Scientist: The target is an HxlR family transcriptional regulator from an unclassified Paraburkholderia.

Target sequence: MDHTTLMVTEPNRHPKTSYTGTTSERDTFARDVLERVTSKWPLKVLQVVAETDQPLRFSRVHEQVDGISQKMLSQTLRMLEKEGLVTRTVFAQIPPRVEYEATKLGRDLLGEIVPVCRWIAARESAFVAARATFSCPTKPSES

Starting minibinder: MRAEKKKKIFLSALEELKELAKEAGVYITDVSDFDPDEGWAAISFGRDDYEDDVVFIEEEILEFIKALKEYLNS

Computed backbone of the complex, before any changes:
Amino acid sequence: MDHTTLMVTEPNRHPKTSYTGTTSERDTFARDVLERVTSKWPLKVLQVVAETDQPLRFSRVHEQVDGISQKMLSQTLRMLEKEGLVTRTVFAQIPPRVEYEATKLGRDLLGEIVPVCRWIAARESAFVAARATFSCPTKPSES
Amino acid sequence: MRAEKKKKIFLSALEELKELAKEAGVYITDVSDFDPDEGWAAISFGRDDYEDDVVFIEEEILEFIKALKEYLNS
């Protein structure tokens, strides 16, 4: 399997934590990034910015994400920039021009996330049916 | 205290930008979101071939002021 052979290492040596602890740390990091990127607006904004190879100005992104406020779009683009998924370039001219472009990391992450979203959406009725029939009087009382 | 001084400098820069833009024929349509502690503001502005852009960290505002002064002095 993929990384089970290794640990790699960083260099050198490893006093890596136990396998369980290392796996837990990687799961926590991945879940944190995934939660931020798949929350209400960031995935849609990243998709819009990544759909073309040409950089986009704020107003062009804004018109393509229905319902997002200007404030929320600004905060979302700033978060995507902080995560390295989008770059922001400022050109000194009159008036100034600011452009956004998806990074390779951002496009690669979309290429992994969008198929999962599509797979789920294609099976909406199965998920809805499972929830509707769920009943659990025998579940352990502690989780 | 230092945060207060930085905020005053930032607000003064925004006012200067508004005045210079007016003189240069660049209209500012909105200053819609603003965080002086992080040193940025969302500003929408345009000119003859207008485009709404939302910008800026403080350094970029100062660069725009410089560019406007050079334009007006030319």

Every structure here, and every gain, loss or lack of effect, is computed rather than measured.

What happens on changing the binder's phenylalanine 64 to glutamine?

Colleague: Predicted binding is essentially unchanged. With either residue at this site in the second helix, the binder cannot be placed reliably on the target, so there are no contacts to compare. The starting design stays.

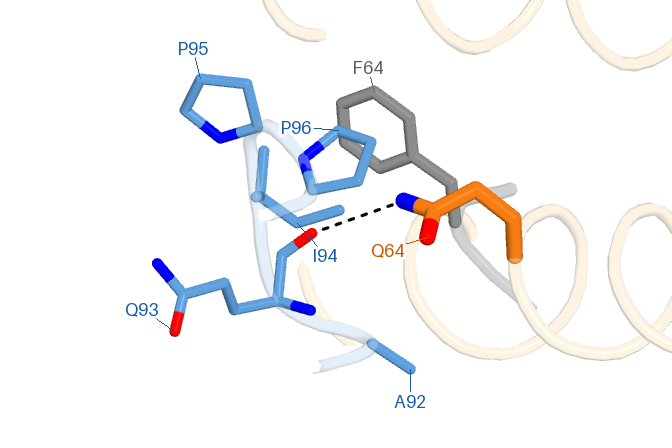
Phenylalanine 64 to glutamine near target residues Ala92 through Pro96, with the old side chain gray, the new one orange and the target blue. These views use one predicted model apiece and draw its polar contacts as dashes; the text follows the consensus of the predictions, so the two can differ.

Scientist: What about valine 26 to isoleucine, serine 32 to aspartate, alanine 42 to leucine and aspartate 53 to serine?

Colleague: Predicted binding is improved, and all four changes carry forward. The binder now has a credible placement. Its loop residue Ile26 meets target Pro95, Leu42 in the second strand lies against target Phe58 and Gln70, and Ser53 in the third also touches Phe58. Binder Asp32, in the first strand, makes no lasting contact. More hydrocarbon and less charge beside the target's aromatic ring plausibly help, but no single change can take the credit.

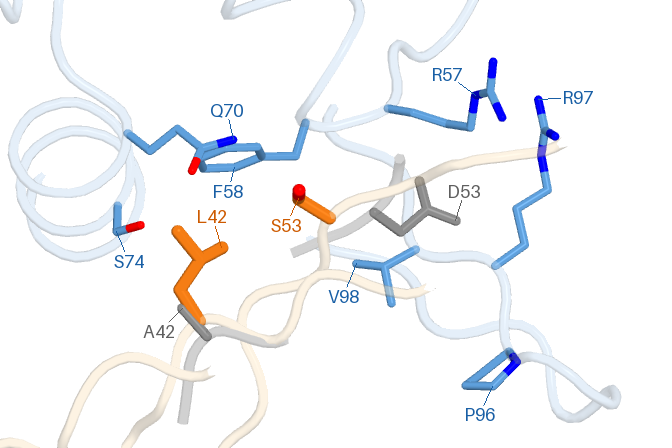
Aspartate 53 to serine and alanine 42 to leucine, with target residues including Phe58 and Gln70.

Scientist: And leucine 42 to lysine with serine 44 to threonine?

Colleague: The modelled interaction gets weaker, so neither is kept. Binder Leu42 rested on target Phe58 and Gln70, while its strand neighbor Ser44 only grazed Gln70. The variant has no dependable placement. A charge beside that ring may be unwelcome, though the threonine could also contribute.

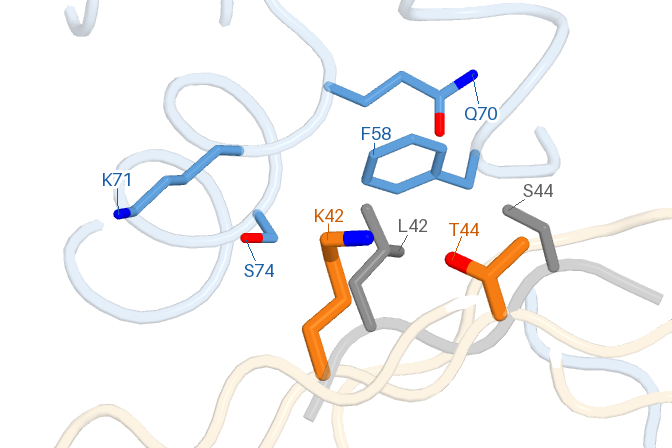
Leucine 42 to lysine and serine 44 to threonine, with target Phe58, Gln70, Lys71 and Ser74.

Scientist: How do valine 55 to isoleucine and phenylalanine 56 to tyrosine fare?

Colleague: This is a far better predicted binder and becomes the best design so far. Both sit in the third strand. Ile55 keeps valine's contacts with target Phe58 and Ser74 and its backbone hydrogen bond to Arg88, though not the contact with Arg78. Tyr56 stays against target Pro96, adds Val98, and hydrogen bonds to the Pro96 backbone. Binder Arg47 and Leu68 lose their hold on target Ile94. Tyrosine's hydroxyl may anchor a ring that already fits, but its effect isn't separated from isoleucine's.

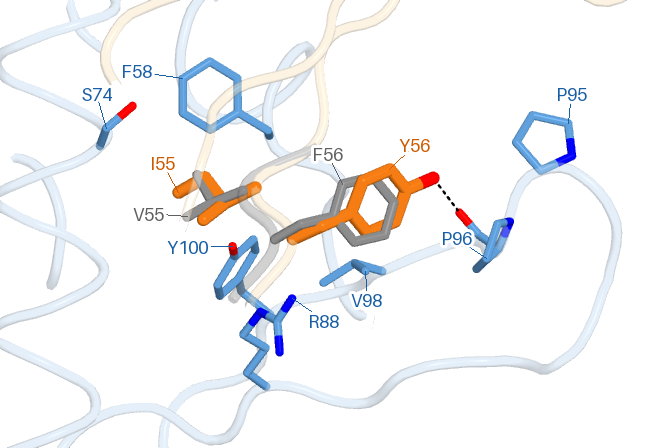
Valine 55 to isoleucine and phenylalanine 56 to tyrosine, with target residues including Phe58, Arg88, Pro96 and Val98.

Scientist: What comes of isoleucine 57 to glycine with phenylalanine 64 to methionine?

Colleague: Predicted binding is greatly reduced, and both are dropped. Ile57, in the binder's third strand, brushed target Arg78 and Arg88, whereas glycine holds no contact. Binder Phe64 lay on target Pro95 and Pro96, while methionine meets Ala92 and Pro96. The binder shifts, taking its Leu42 and Ser53 off target Phe58. Glycine may loosen the strand, the missing ring may matter, or both.

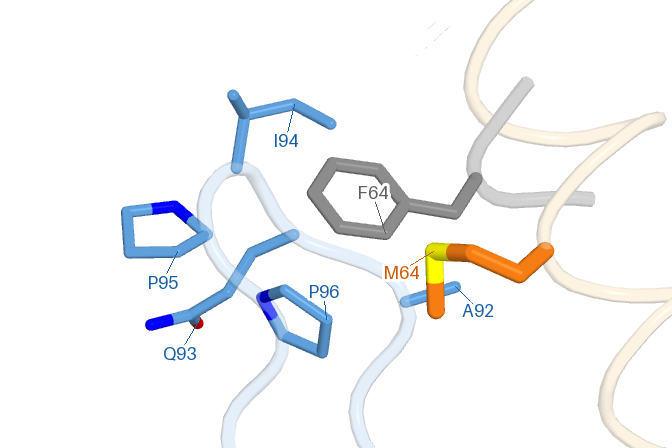
Phenylalanine 64 to methionine, with target residues Ala92 through Pro96.

Scientist: Suppose we combine isoleucine 26 to tyrosine, phenylalanine 45 to leucine, serine 53 to glutamate and glutamate 60 to glutamine?

Colleague: That gives a much poorer predicted binder, which is set aside. No reliable placement remains. Previously, binder Ile26 skimmed target Ile94 and Pro95, and Phe45 in the second strand rested on that proline. Binder Ser53 touched target Phe58 and hydrogen bonded to Ser59 and Gln70, while Glu60 in the second helix formed a salt bridge with target Arg88. Crowding the serine's site and neutralizing that bridge are both plausible causes.

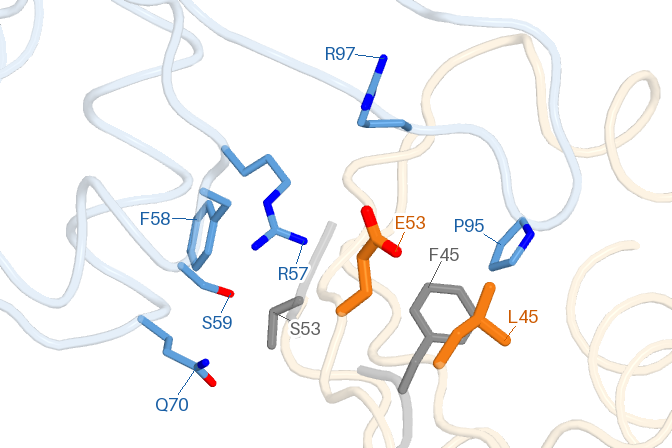
Serine 53 to glutamate and phenylalanine 45 to leucine, laid onto the earlier design's pose near target Phe58, Ser59, Gln70 and Pro95.

Scientist: What about lysine 5 to glutamate with tyrosine 56 to phenylalanine?

Colleague: The modelled interaction gets much weaker, so neither stays. Position 5, in the binder's first helix, has no persistent target contact either way. Phe56 still touches target Pro96, but loses the hydrogen bond to its backbone and the contact with Val98. That points to the hydroxyl again, although the charge reversal could act indirectly.

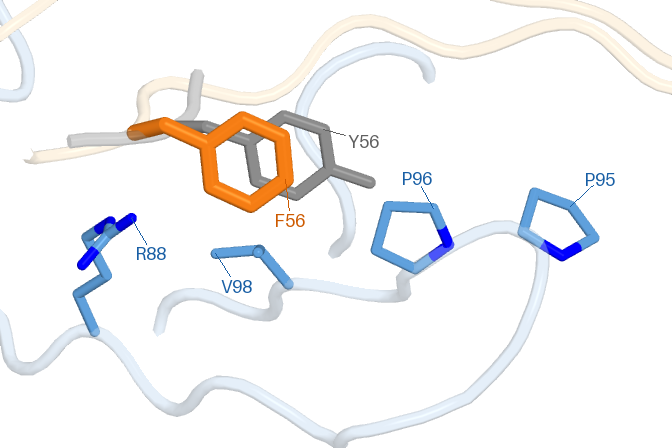
Tyrosine 56 to phenylalanine, with target Arg88, Pro95, Pro96 and Val98.

Scientist: And proline 36 to aspartate?

Colleague: Predicted binding is improved, making this the best design so far. Neither residue at this loop position engages the target steadily, so direct contacts don't explain it. Elsewhere, binder Trp40 gains contact with target Gln75, and binder Ile55 with target Leu77. Releasing proline's backbone constraint may let nearby residues settle against that target helix.

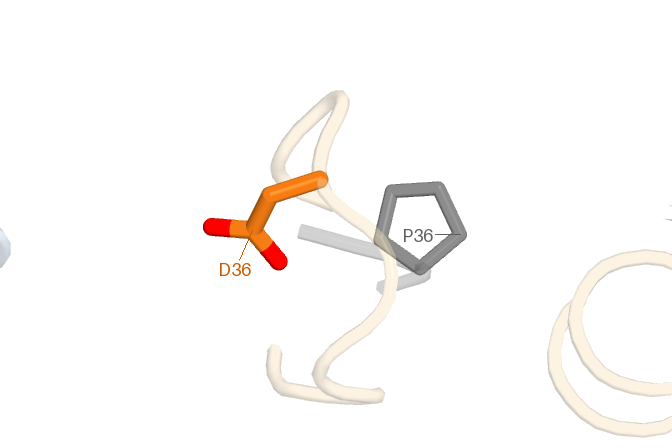
Proline 36 to aspartate, with the old binder laid onto the new pose and no target residue close enough to draw.

Scientist: How about arginine 47 to phenylalanine with glutamate 60 to aspartate?

Colleague: Predicted binding falls sharply, and the pair is discarded. Arg47, in the binder's second strand, had no stable contact, while phenylalanine reaches target Pro95. Asp60 keeps the salt bridge to target Arg88. However, binder Phe34 leaves target Gln75, and binder Ser53 loses its backbone hydrogen bond to target Ser59. The cost may lie in those more distant losses.

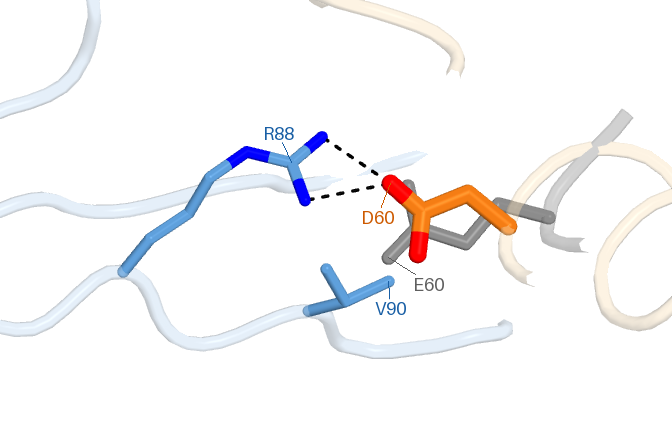
Glutamate 60 to aspartate, with target Arg88 and Val90.

Scientist: What does glutamate 60 to aspartate do alone?

Colleague: It makes a far poorer predicted binder, so glutamate stays. The bridge to target Arg88 survives, and binder Arg47 gains a hydrogen bond to the backbone of target Ile94, but binder Ser53 again loses its bond to target Ser59. Aspartate is one carbon shorter, so with these neighbors, keeping the bridge may strain the fit elsewhere.

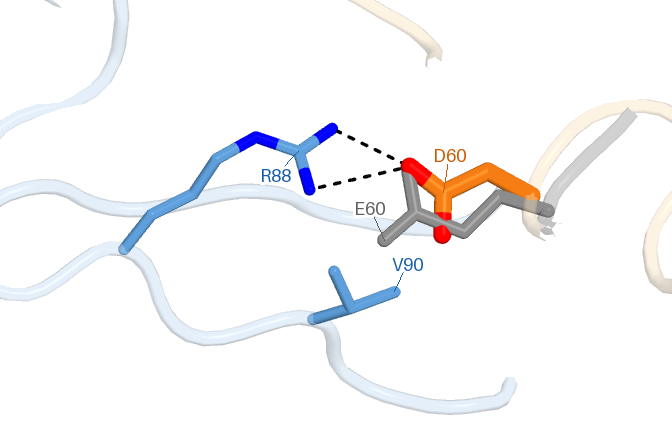
Glutamate 60 to aspartate beside target Arg88 and Val90.

Scientist: Then what of methionine 1 to proline, glycine 46 to lysine, glutamate 60 to aspartate and phenylalanine 64 to methionine?

Colleague: Predicted binding is about the same, and none is adopted. Binder positions 1, at the chain's start, and 46, in the second strand, have no regular target partner before or after. Asp60 bridges to target Arg88 and also touches Val90, while Met64 trades target Pro95 for Gln93 and keeps Pro96. Binder Ser53 still loses its bond to target Ser59, but binder Ser44 now hydrogen bonds to target Gln70, and binder Leu42 reaches target Ser74. These gains may compensate, so aspartate's penalty seems to depend on its company.

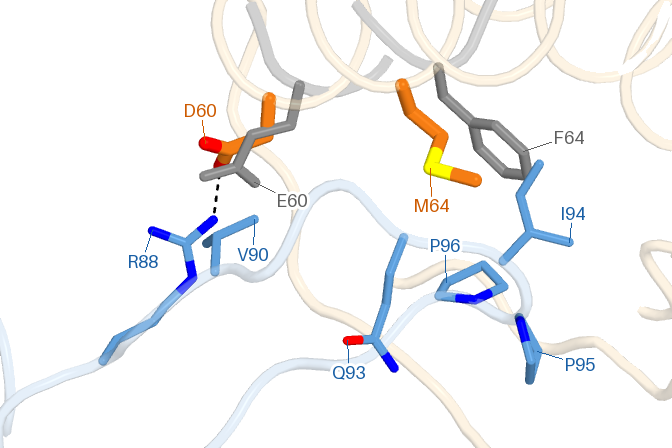
Phenylalanine 64 to methionine and glutamate 60 to aspartate, with target residues including Arg88, Val90, Gln93 and Pro96.

Scientist: And glutamate 60 to aspartate with phenylalanine 64 to glutamine?

Colleague: The modelled interaction gets far weaker, and both are left behind. Asp60 still pairs with target Arg88. Gln64 gives up target Pro95, touches Ala92 and Pro96, and hydrogen bonds to the Gln93 backbone. The binder moves, its Ile55 leaving target Phe58 and its Ser53 losing the bond to target Ser59. The new contacts apparently cannot repay that disruption.

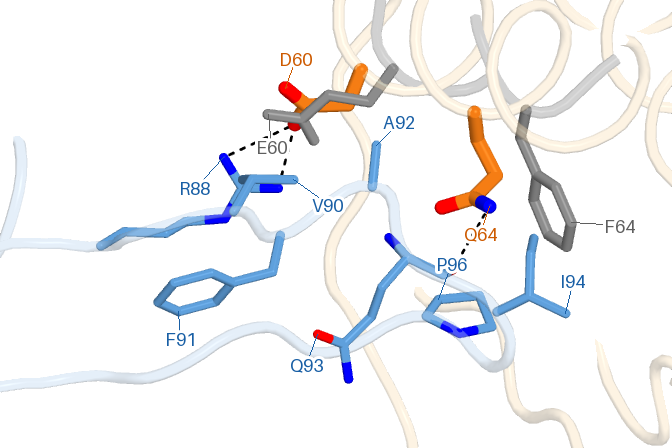
Phenylalanine 64 to glutamine and glutamate 60 to aspartate, with target residues including Arg88, Ala92, Gln93 and Pro96.

Scientist: What does phenylalanine 64 to glutamine do by itself in the best design so far?

Colleague: Predicted binding is greatly reduced, so phenylalanine remains. Glutamine keeps target Pro96 but loses Pro95, and binder Phe34 comes away from target Lys71, Ser74 and Gln75. An aromatic face probably suits the proline rings better than a polar amide does. The same change was neutral in the starting design, perhaps because there was no settled interface to damage.

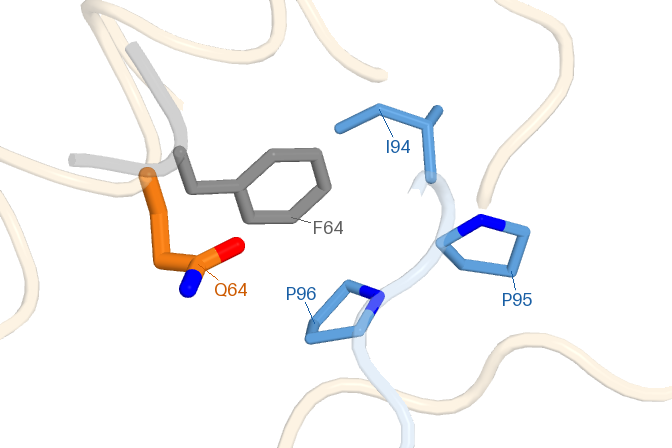
Phenylalanine 64 to glutamine, with target Ile94, Pro95 and Pro96.

Scientist: How do glutamate 23 to lysine and arginine 47 to phenylalanine compare?

Colleague: They leave predicted binding roughly unchanged and aren't carried forward. Neither position 23, in the binder's first helix, nor position 47 holds on to the target before or after. Binder Phe34 loses target Gln75 and binder Ile55 loses target Leu77, so not every lost contact carries a visible cost.

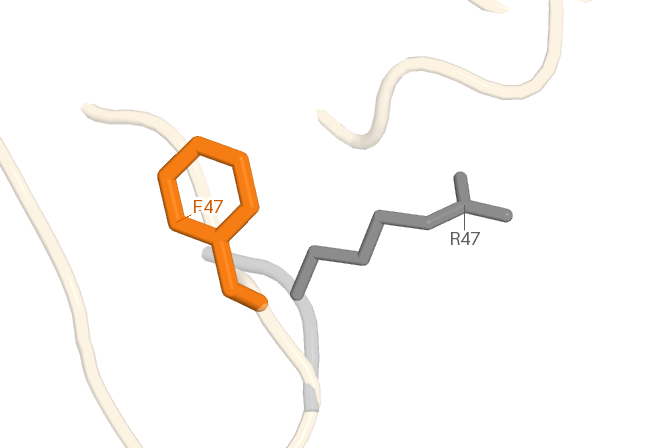
Arginine 47 to phenylalanine, with no target residue near enough to draw.

Scientist: What about leucine 42 to histidine, phenylalanine 45 to tyrosine, glutamate 60 to lysine and phenylalanine 64 to tyrosine?

Colleague: The variant is a much poorer predicted binder and is rejected. Its position on the target becomes uncertain. Binder Leu42 had covered target Phe58 and Gln70, and the phenylalanines had lain against the target's Pro95 and Pro96 loop. All three become more polar, while lysine puts a positive charge where glutamate paired with target Arg88. Repulsion and poorer nonpolar packing could both contribute.

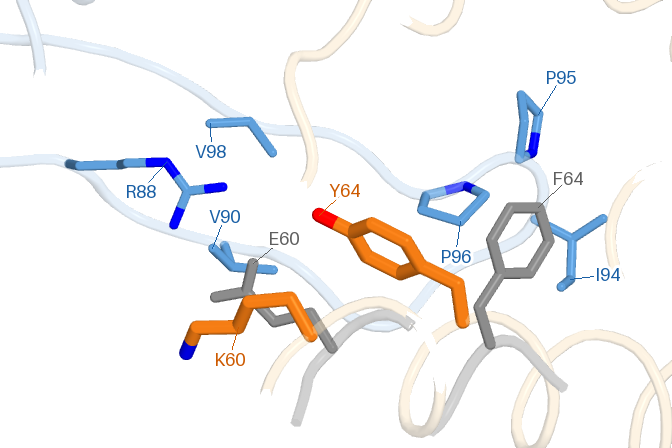
Phenylalanine 64 to tyrosine and glutamate 60 to lysine, with target residues including Arg88, Pro95 and Pro96.

Scientist: And tryptophan 40 to serine, aspartate 52 to threonine, serine 53 to phenylalanine and isoleucine 55 to phenylalanine?

Colleague: Predicted binding drops steeply, so none is retained. Again there is no trustworthy placement. Trp40, in the binder's second strand, had spanned target Ser74, Gln75 and Arg78. Asp52, in the third, had a salt bridge to target Arg57 and a hydrogen bond to Ser59. The variant removes that broad ring and that charge, and puts bulky rings at positions 53 and 55, which may crowd target Phe58. Their separate effects are unknown.

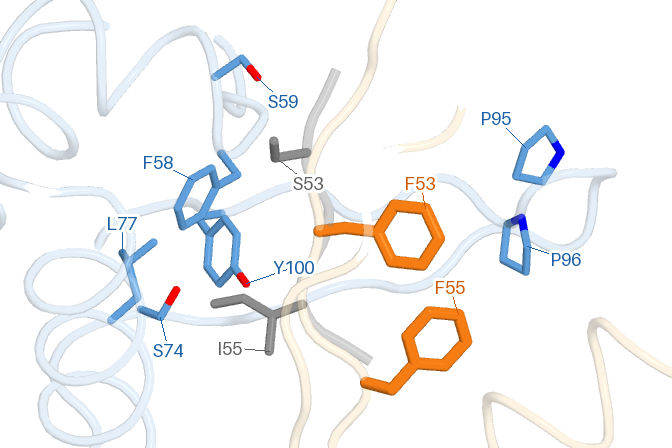
Serine 53 to phenylalanine and isoleucine 55 to phenylalanine, laid onto the earlier design's pose near target Phe58, Ser59, Ser74 and Leu77.

Scientist: What follows from isoleucine 26 to leucine with glutamate 38 to aspartate?

Colleague: The modelled interaction gets much weaker, and neither is kept. Leu26 retains target Pro95 and adds Ile94. The binder's loop residue Glu38 formed salt bridges with target Arg78 and Lys82, but aspartate reaches only Lys82. Binder Phe34 also loses its contacts along that helix. Shorter reach is a reasonable explanation, though the leucine may share responsibility.

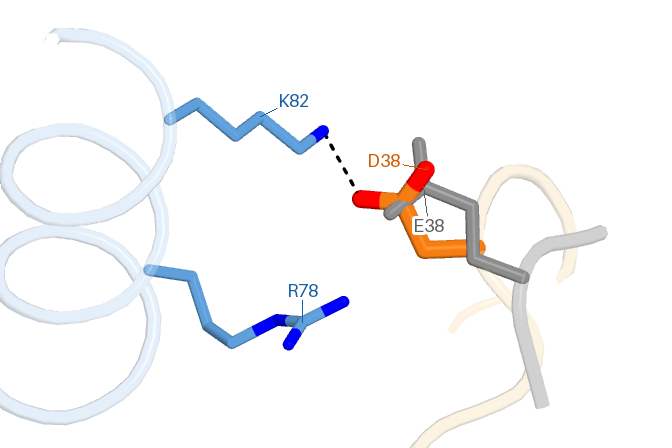
Glutamate 38 to aspartate, with target Arg78 and Lys82.

Scientist: How about valine 31 to isoleucine with phenylalanine 64 to glutamine?

Colleague: Predicted binding is heavily reduced, and the pair is dropped. Position 31, in the binder's first strand, makes no sustained contact with either side chain. Gln64 again loses target Pro95 while keeping Pro96, and the binder's third strand loses links to target Arg57, Phe58 and Ser59. This fits the harm from glutamine alone.

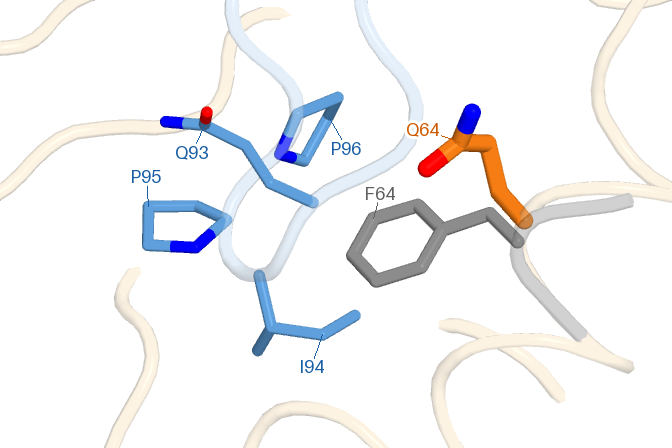
Phenylalanine 64 to glutamine, with target residues Gln93 through Pro96.

Scientist: And arginine 47 to phenylalanine alone?

Colleague: Predicted binding is effectively unchanged, so arginine stays. Neither side chain contacts the target consistently. This supports aspartate 60 as the source of the loss when those two changes came together.

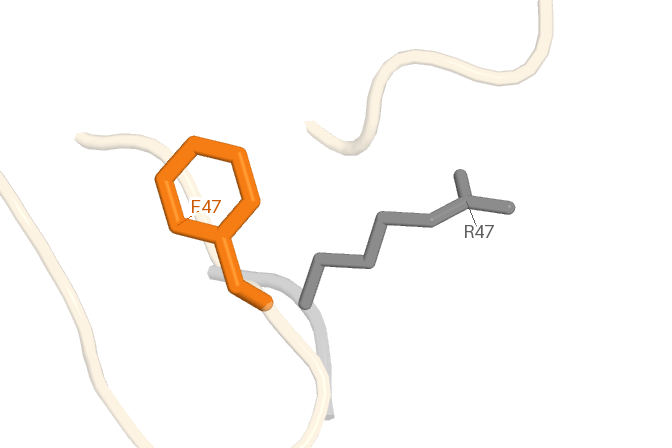
Arginine 47 to phenylalanine, with no target residue within drawing distance.

Scientist: Which design comes out best overall?

Colleague: The one combining valine 26 to isoleucine, serine 32 to aspartate, proline 36 to aspartate, alanine 42 to leucine, aspartate 53 to serine, valine 55 to isoleucine and phenylalanine 56 to tyrosine. It is a far better predicted binder than the start, with a confidently modelled interface.

Its sequence is: MRAEKKKKIFLSALEELKELAKEAGIYITDVDDFDDDEGWALISFGRDDYEDSVIYIEEEILEFIKALKEYLNS

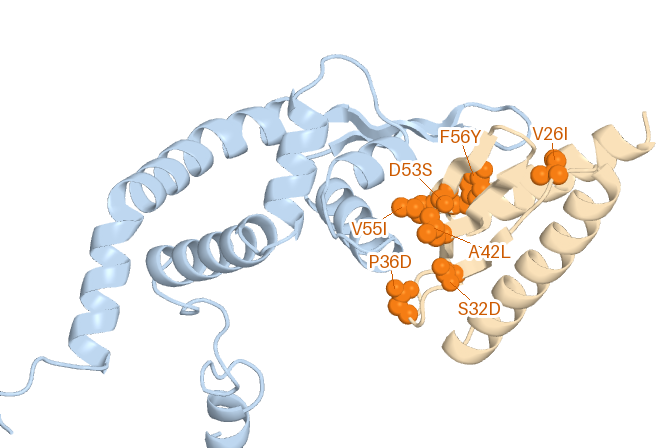
The whole final complex, with the target pale blue, the binder pale orange and side chains that differ from the start as orange spheres.

Scientist: So what does this target want from a binder?

Colleague: The predictions favor nonpolar contact framed by well-placed polar groups. Around target Phe58, they favor binder Leu42 and Ile55 beside a small Ser53, with that third strand making backbone hydrogen bonds to target Ser59 and Arg88. Against target Ile94 through Val98, they favor the binder's Phe45, Phe64 and hydrogen-bonding Tyr56, supported by its Ile26, Val54 and Ala67. Binder Phe34 and Trp40 cover the target helix around Ser74 and Gln75, and the nearby binder loop does better with aspartate than proline at 36.

They also favor acids facing the target's positive charges: binder Glu38 for Arg78 and Lys82, binder Asp52 for Arg57, and binder Glu60 for Arg88.

Once the interface is formed, single changes argue against glutamine at binder position 64 and aspartate at 60, although that aspartate is tolerated in one combination that includes methionine at 64. Grouped changes suggest, less certainly, avoiding charge or polarity at 42, bulky rings at 53 and 55, loss of the hydroxyl at 56, glycine at 57, a shorter acid at 38, and removal or reversal of the charge at 60.